Mutating a minibinder against a conserved Tepidicaulis protein

The target was a conserved protein from Tepidicaulis, or possibly one domain of it: MPSPIPVMAARWKEAWESLDPDRIADLYAPDAKHKSSVVARLAPEAKDNTLNGREEIRAYAKKVAGNISSFRADIIGVVTEGNKAAVEYWRVRNGEKAQRARVLELIEWEGEYLTDVRVYHE

The starting binder was an 82-residue miniprotein: DIFTRKQMVLIFMKQSKSPKFMRFLRRKAGGSRRAKRAIRRLRKSDDEKEKERLAKKIVKLLLERHKKNPKKFQKDLLNVLI

Modelled complex:
Amino acid sequence: MPSPIPVMAARWKEAWESLDPDRIADLYAPDAKHKSSVVARLAPEAKDNTLNGREEIRAYAKKVAGNISSFRADIIGVVTEGNKAAVEYWRVRNGEKAQRARVLELIEWEGEYLTDVRVYHE
Amino acid sequence: DIFTRKQMVLIFMKQSKSPKFMRFLRRKAGGSRRAKRAIRRLRKSDDEKEKERLAKKIVKLLLERHKKNPKKFQKDLLNVLI
């Protein structure tokens, strides 16, 4: 049942685990969207809990990545269809395994760039 | 820094019904009765204009109270939200 991890999901994981906000942002197309409840809290002016465009995503990534000591996305499973994937993972910040979150991340891409990301937390 | 004053006002308004966030605000208010009263009123309010007025007041009071280490205040705020 589990599919191989698509290249874009692997690149997304590696970028976030690097904690480099530019590496994270540059995965996204210039007009890509990123939606989550964390966006709603950290970018309160964002409409519909959504960042619009690579530069808003860069600013968001700077807030998150620049203010934690480590990030791991421990992948539980991936379901892939064409240019879309659902990635289920444990999100571990600062090595705090007891505080890990179970996350489902829906990613879509065109060519080598992410175009739509929606994040759901348990 | 991490958040502008405008962003803090919006955060305080939008998170006013979050028990975790309101406990954070009360903790940062310390012994300030003015700040604690404003925080309590913000939590109870459903009027957007009143919430904005109260959020602005709380932001001002907390920034003044934590002015000796504003970077720590900003990081603590990020940590409760992230």

All structures and binding effects described here were inferred by computation, and none was observed experimentally.

Round 1 introduced Q15F/I82V into the starting binder, the initial template. Q15, in the first helix, lay against target R41, while the C-terminal I82 touched target V64 and R93 and hydrogen-bonded to R93 through its backbone. The pair was predicted to weaken binding greatly. The variant could not be placed reliably on the target, so either the new aromatic ring or the shortened terminal side chain could have been responsible.

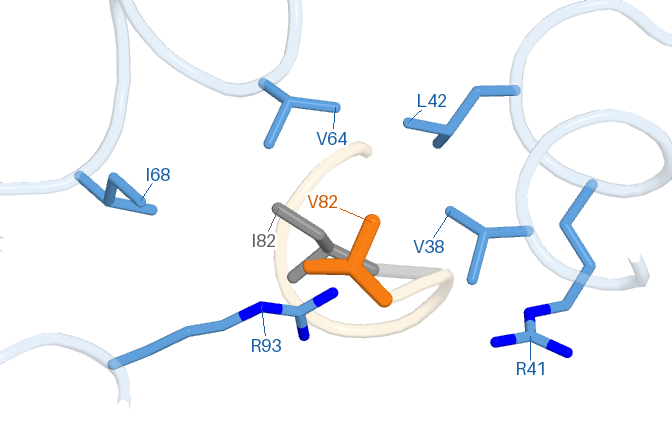
I82V overlaid on the template's pose near target L42, V64 and R93, with the old side chain gray, the new one orange and target residues blue. Only one of the repeated predictions is pictured each time, with dashes for its possible hydrogen bonds; a bond that most other predictions lack is treated as absent in the text.

Round 2 tested I2L/Q15M. Binder I2, in the N-terminal loop, rested on target K63, and Q15 on target R41. This variant was a much poorer predicted binder. L2 formed a backbone hydrogen bond to K63 in place of the packing contact, and M15 still met R41. Leucine branches farther from the backbone than isoleucine and may have fitted K63 less well, although methionine also removed a polar group beside an arginine.

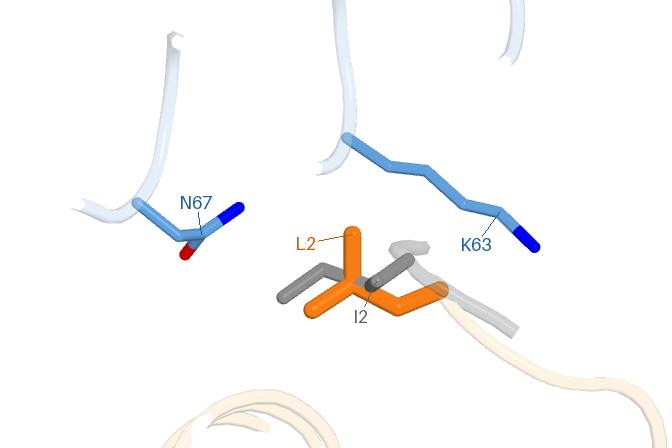
I2L beside target K63 and N67.

In round 3, L10F/K75Y put aromatic rings into the first and fifth helices. L10 had contacted target P44 and E45, whereas K75 had only grazed target N67. The combination was predicted to be very harmful, and no dependable bound arrangement emerged. One ring or both may have been too bulky for the available space.

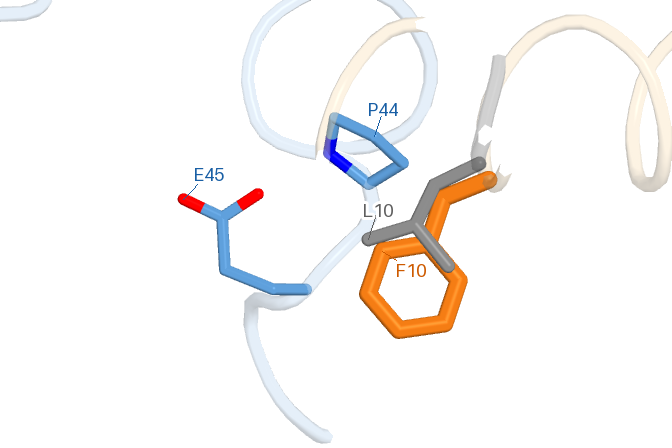
L10F with target P44 and E45.

Round 4 changed both ends of the binder with F3S/I82L. F3 had leaned on target L42, and I82 on target V64 and R93. Predicted binding weakened. S3 made no lasting contact, while L82 touched target L42, V64, N67 and R93 and formed backbone hydrogen bonds to R41 and R93. Binder K75 gained a backbone hydrogen bond to target N67, but L78 lost target K63. The added contacts perhaps failed to repay the loss of a hydrophobic ring over L42.

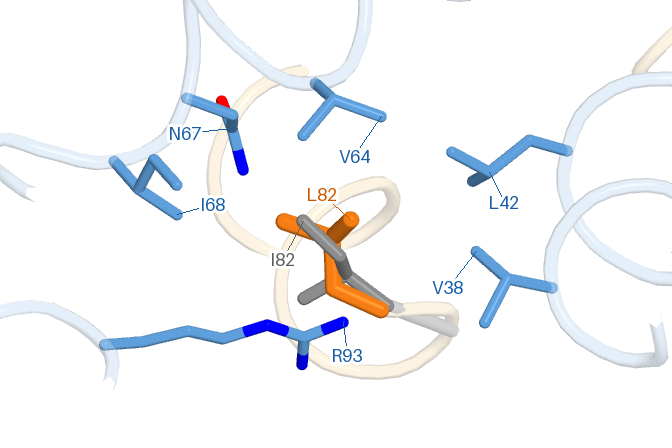
I82L among target L42, V64, N67 and R93.

Round 5 combined L10F/L81W. L10 sat against the target's P44–E45 loop, and L81, in the fifth helix, touched target R41 and L42, with its backbone hydrogen-bonded to R41. The mutations were predicted to weaken binding severely. The modelled complex was too uncertain for contacts to be read, though enlarging two leucines already in contact with the target could plausibly have crowded the interface.

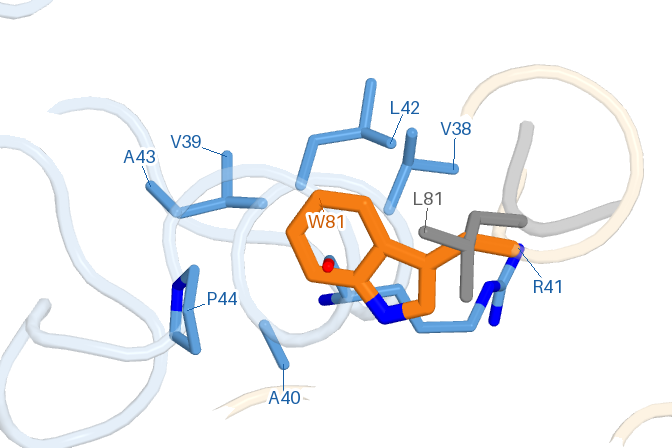
L81W superimposed on the template's pose, near target R41, L42 and P44.

The mutations in round 6 were Q7M/L78I. Binder Q7, in the first helix, touched target P44 and hydrogen-bonded to E45, while L78, in the fifth, lay against target K63 and N67. A far poorer predicted binder resulted, with no trustworthy placement on the target. Methionine cannot reproduce the hydrogen bonding of a glutamine amide, and β-branched isoleucine suits a helix less well than leucine. Either might have mattered.

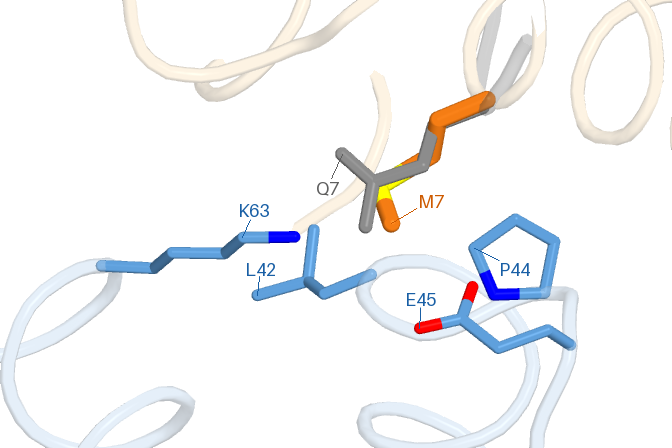
Q7M laid onto the template's pose, with target P44, E45 and K63.

Round 7 made L63Q/K68N, in the binder's fourth helix and a loop, respectively. Neither original residue had any persistent contact with the target. The pair was predicted to be helpful, and the variant became the template. Binder Q63 and N68 also stayed clear of the target, so contacts did not explain the gain. An indirect effect on the binder's fold or charge was possible.

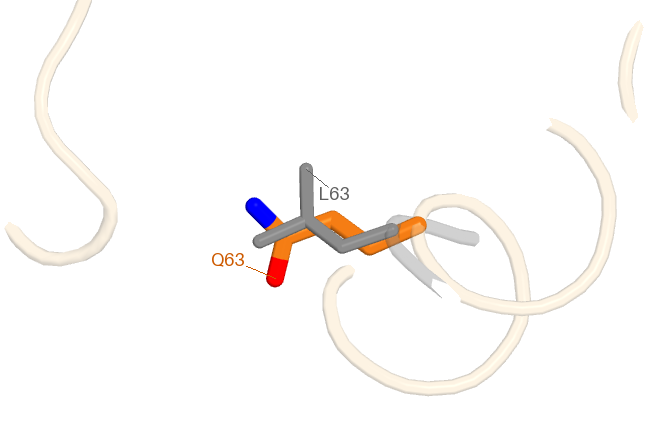
Binder L63Q, with no target residue near enough to be drawn.

Round 8 applied L10Q/I82L to this template, in which L10 touched target P44 and E45, and I82 met target R93 through both packing and a backbone hydrogen bond. The change was predicted to be harmful. Q10 kept P44 but lost E45. L82 retained the R93 interactions, reached target V64 and added a backbone hydrogen bond to target R41. A polar amide may have covered the target loop less well than leucine, but I82L was common to rounds 4 and 8 and could also have carried a cost.

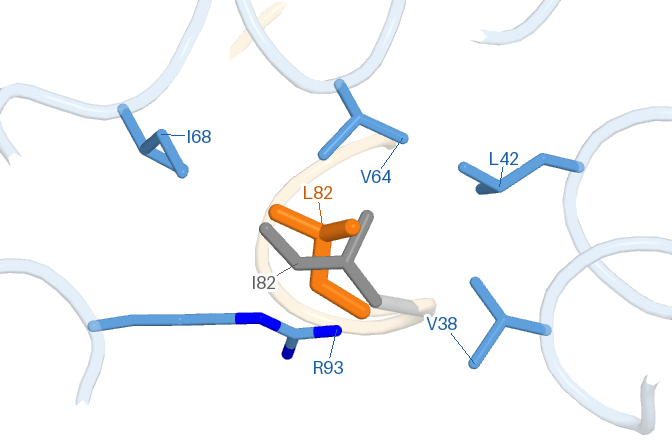
I82L near target L42, V64 and R93.

F3A/Q7Y followed in round 9. Binder F3 had covered target L42, and Q7 had touched target P44 while hydrogen-bonding to E45. Predicted binding fell sharply, and the binder's position became uncertain. Alanine, like serine before it, was probably too small to stand in for F3, and a rigid tyrosine may have been unable to meet E45 as glutamine did. The two effects could not be separated.

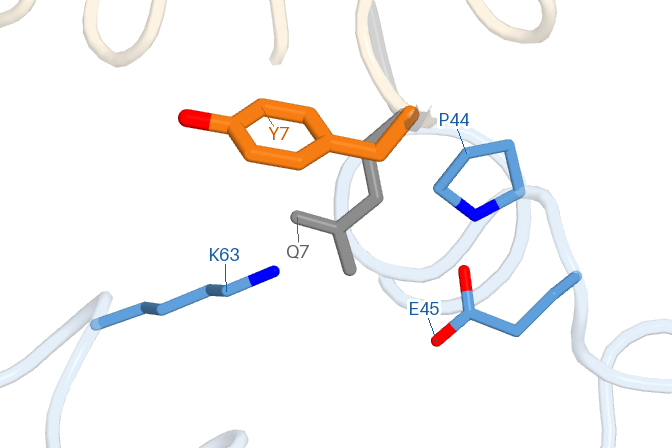
Q7Y overlaid on the template's pose, beside target P44, E45 and K63.

Round 10 examined L10F alone, replacing the leucine that lay against target P44 and E45. This single mutation was predicted to be very harmful. Once again the complex could not be modelled with confidence, suggesting that the loop accommodated a leucine but not a larger, flat ring. L10F might therefore have been enough to account for rounds 3 and 5, leaving the individual effects of K75Y and L81W unknown.

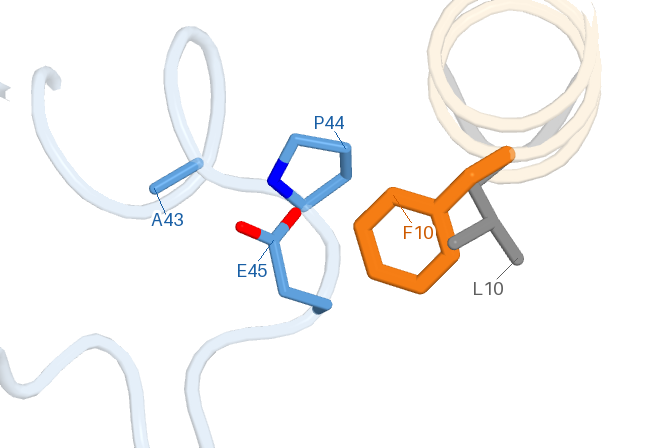
L10F superimposed on the template's pose, with target A43, P44 and E45.

In round 11, the binder received F3V/K14L. F3 had contacted target L42, and K14, in the first helix, had donated a hydrogen bond to the backbone of target P44. The variant was a much poorer predicted binder and had no well-defined position on the target. A leucine side chain cannot donate that bond, and valine, though hydrophobic, lacks the reach of phenylalanine. Both losses were plausible causes.

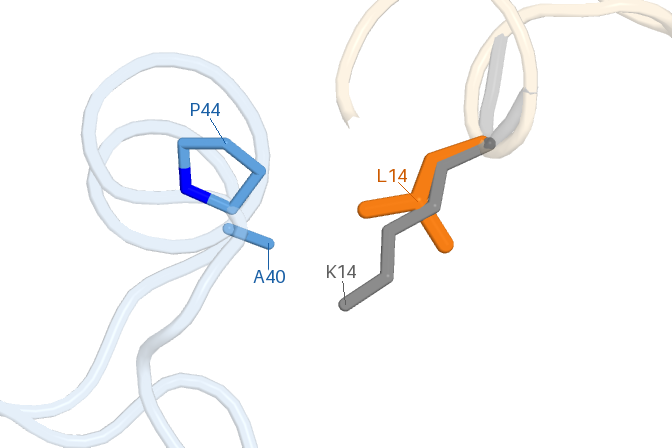
K14L laid onto the template's pose, near target A40 and P44.

Round 12 tested L78F. In the template, this fifth-helix leucine touched target L42, K63 and N67. The mutation was predicted to strengthen binding greatly, and it joined L63Q/K68N in the template. F78 kept those neighbors and extended to target V64 and I68, while binder I2 and K75 both settled against target N67. The ring probably filled a hydrophobic recess that leucine had only partly occupied. Thus the same substitution had opposite predicted effects at positions 10 and 78, apparently because of the room available.

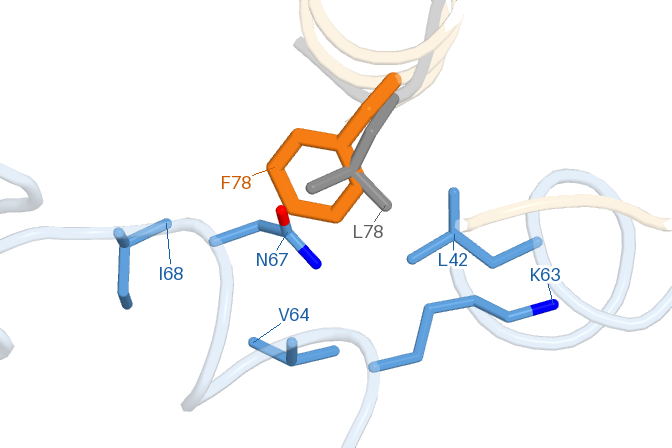
L78F among target L42, K63, V64, N67 and I68.

Round 13 paired R23S/F78L. R23, in the binder's second helix, had no regular contact with the target, whereas F78 lay among target L42, K63, V64, N67 and I68. Together the mutations were predicted to weaken binding. S23 remained away from the interface, and L78 held only L42 and N67. Binder I82 picked up target V64, but K75 lost N67. This agreed with the ring filling a recess, although R23S may have contributed.

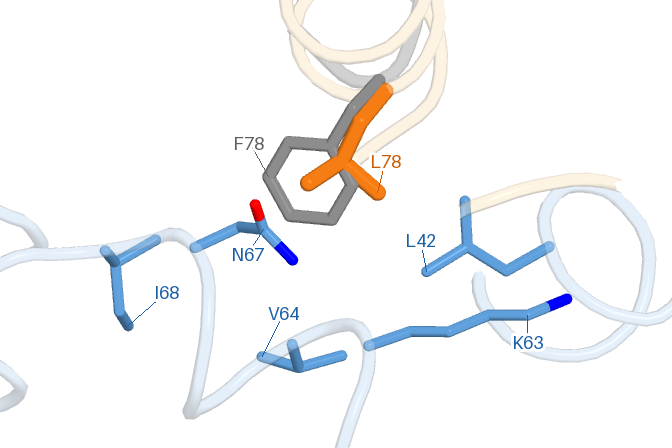
F78L with target L42, K63, V64, N67 and I68.

Round 14 introduced I2T/Q15E. Binder I2 now rested on target K63 and N67, and Q15 only brushed target R41. The predicted effect was very harmful. T2 still touched K63, bonded to it through the backbone and hydrogen-bonded to N67, while E15 remained at the fringe of R41 despite their opposite charges. Binder I82 gained target L42 but lost its backbone bond to R41, and K75 lost N67. The new polar contacts may have been worth less than isoleucine's nonpolar fit.

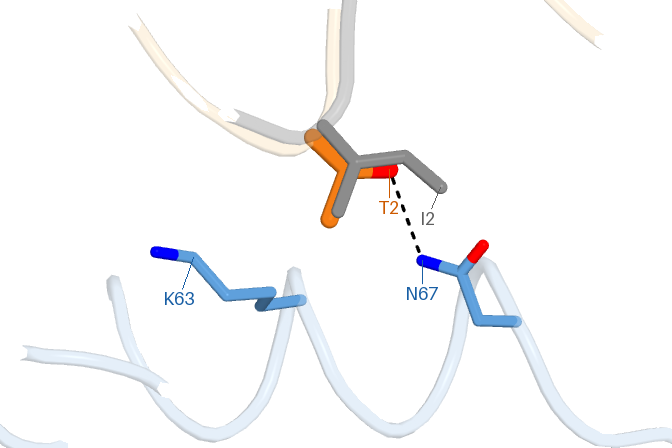
I2T beside target K63 and N67.

Round 15 made the single mutation I11L in the first helix, where isoleucine sat against target P44. The variant was a poorer predicted binder. L11 touched both P44 and R41, and binder I2 gained a backbone hydrogen bond to target K63. However, binder L81 lost target L42, and I82 lost its backbone bond to R41. Moving a methyl group thus appeared to disturb the binder's C-terminus, perhaps through the new approach to R41.

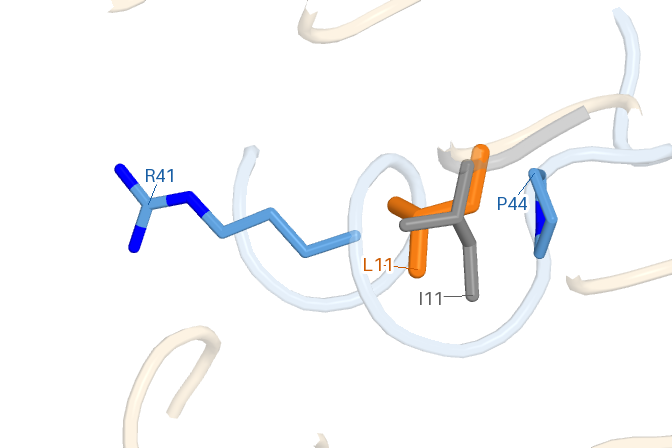
I11L next to target R41 and P44.

Round 16 tested I2Q/K14R. Binder I2 had lain against target K63 and N67, and K14 had hydrogen-bonded to the backbone of target P44. The pair was predicted to weaken binding substantially. Q2 touched and hydrogen-bonded to N67 but met K63 only through a backbone bond. R14 kept the P44 bond and added one to target N49, while binder K75 lost N67. Extra hydrogen bonds again brought no net predicted benefit, possibly because polar groups must shed water to form them and isoleucine's fit was lost.

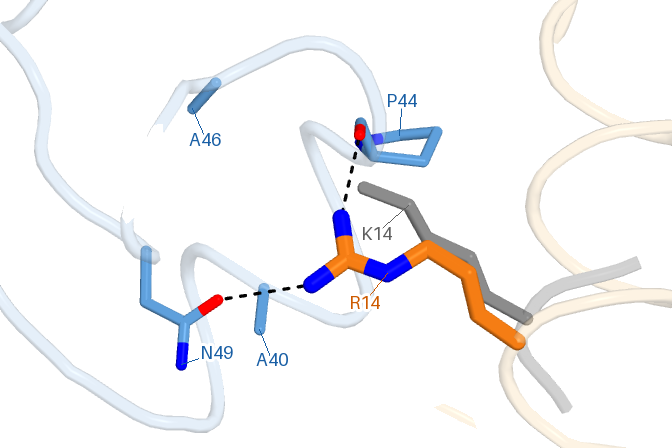
K14R with target P44, A46 and N49.

The best design overall came from round 12. It carried L63Q/K68N/L78F, had a confidently modelled interface and was a far better predicted binder than the starting protein: DIFTRKQMVLIFMKQSKSPKFMRFLRRKAGGSRRAKRAIRRLRKSDDEKEKERLAKKIVKLLQERHKNNPKKFQKDLFNVLI

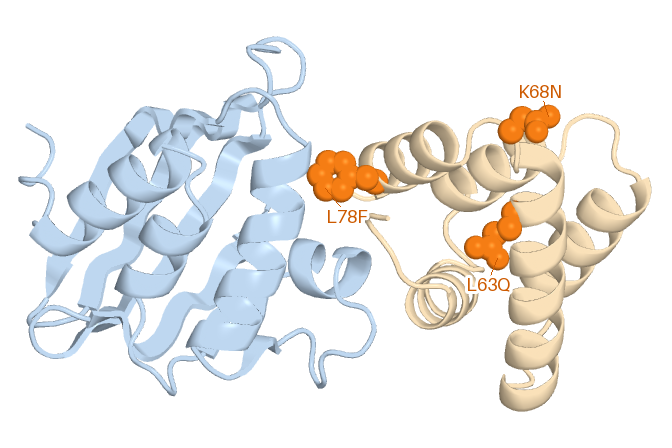
The final complex, with the target pale blue, the binder pale orange and side chains that differ from the start as orange spheres.

For this target, the predictions favored phenylalanine at binder position 78, among target L42, K63, V64, N67 and I68. Along the target's P44–E45 loop, they favored the medium-sized aliphatic side chains of binder L10 and I11, with L10F and I11L each predicted to be harmful alone.

Evidence elsewhere came from paired mutations and was less certain. Near the binder's N-terminus, it favored nonpolar I2 against target K63 and N67, and aromatic F3 against L42 and K63. It also favored hydrogen-bond donors in the first helix, with Q7 reaching target E45 and K63, and K14 the backbone of P44. At the C-terminus, the preferred design kept L81 against target R41 and L42 and I82 against R93, both anchored by backbone hydrogen bonds. Away from the interface, binder Q63 and N68 were favored as a pair.

The predictions argued against adding bulk at position 10, shrinking the rings at 3 and 78, or trading nonpolar fit for extra hydrogen bonds, and no variant that replaced Q15 was favored.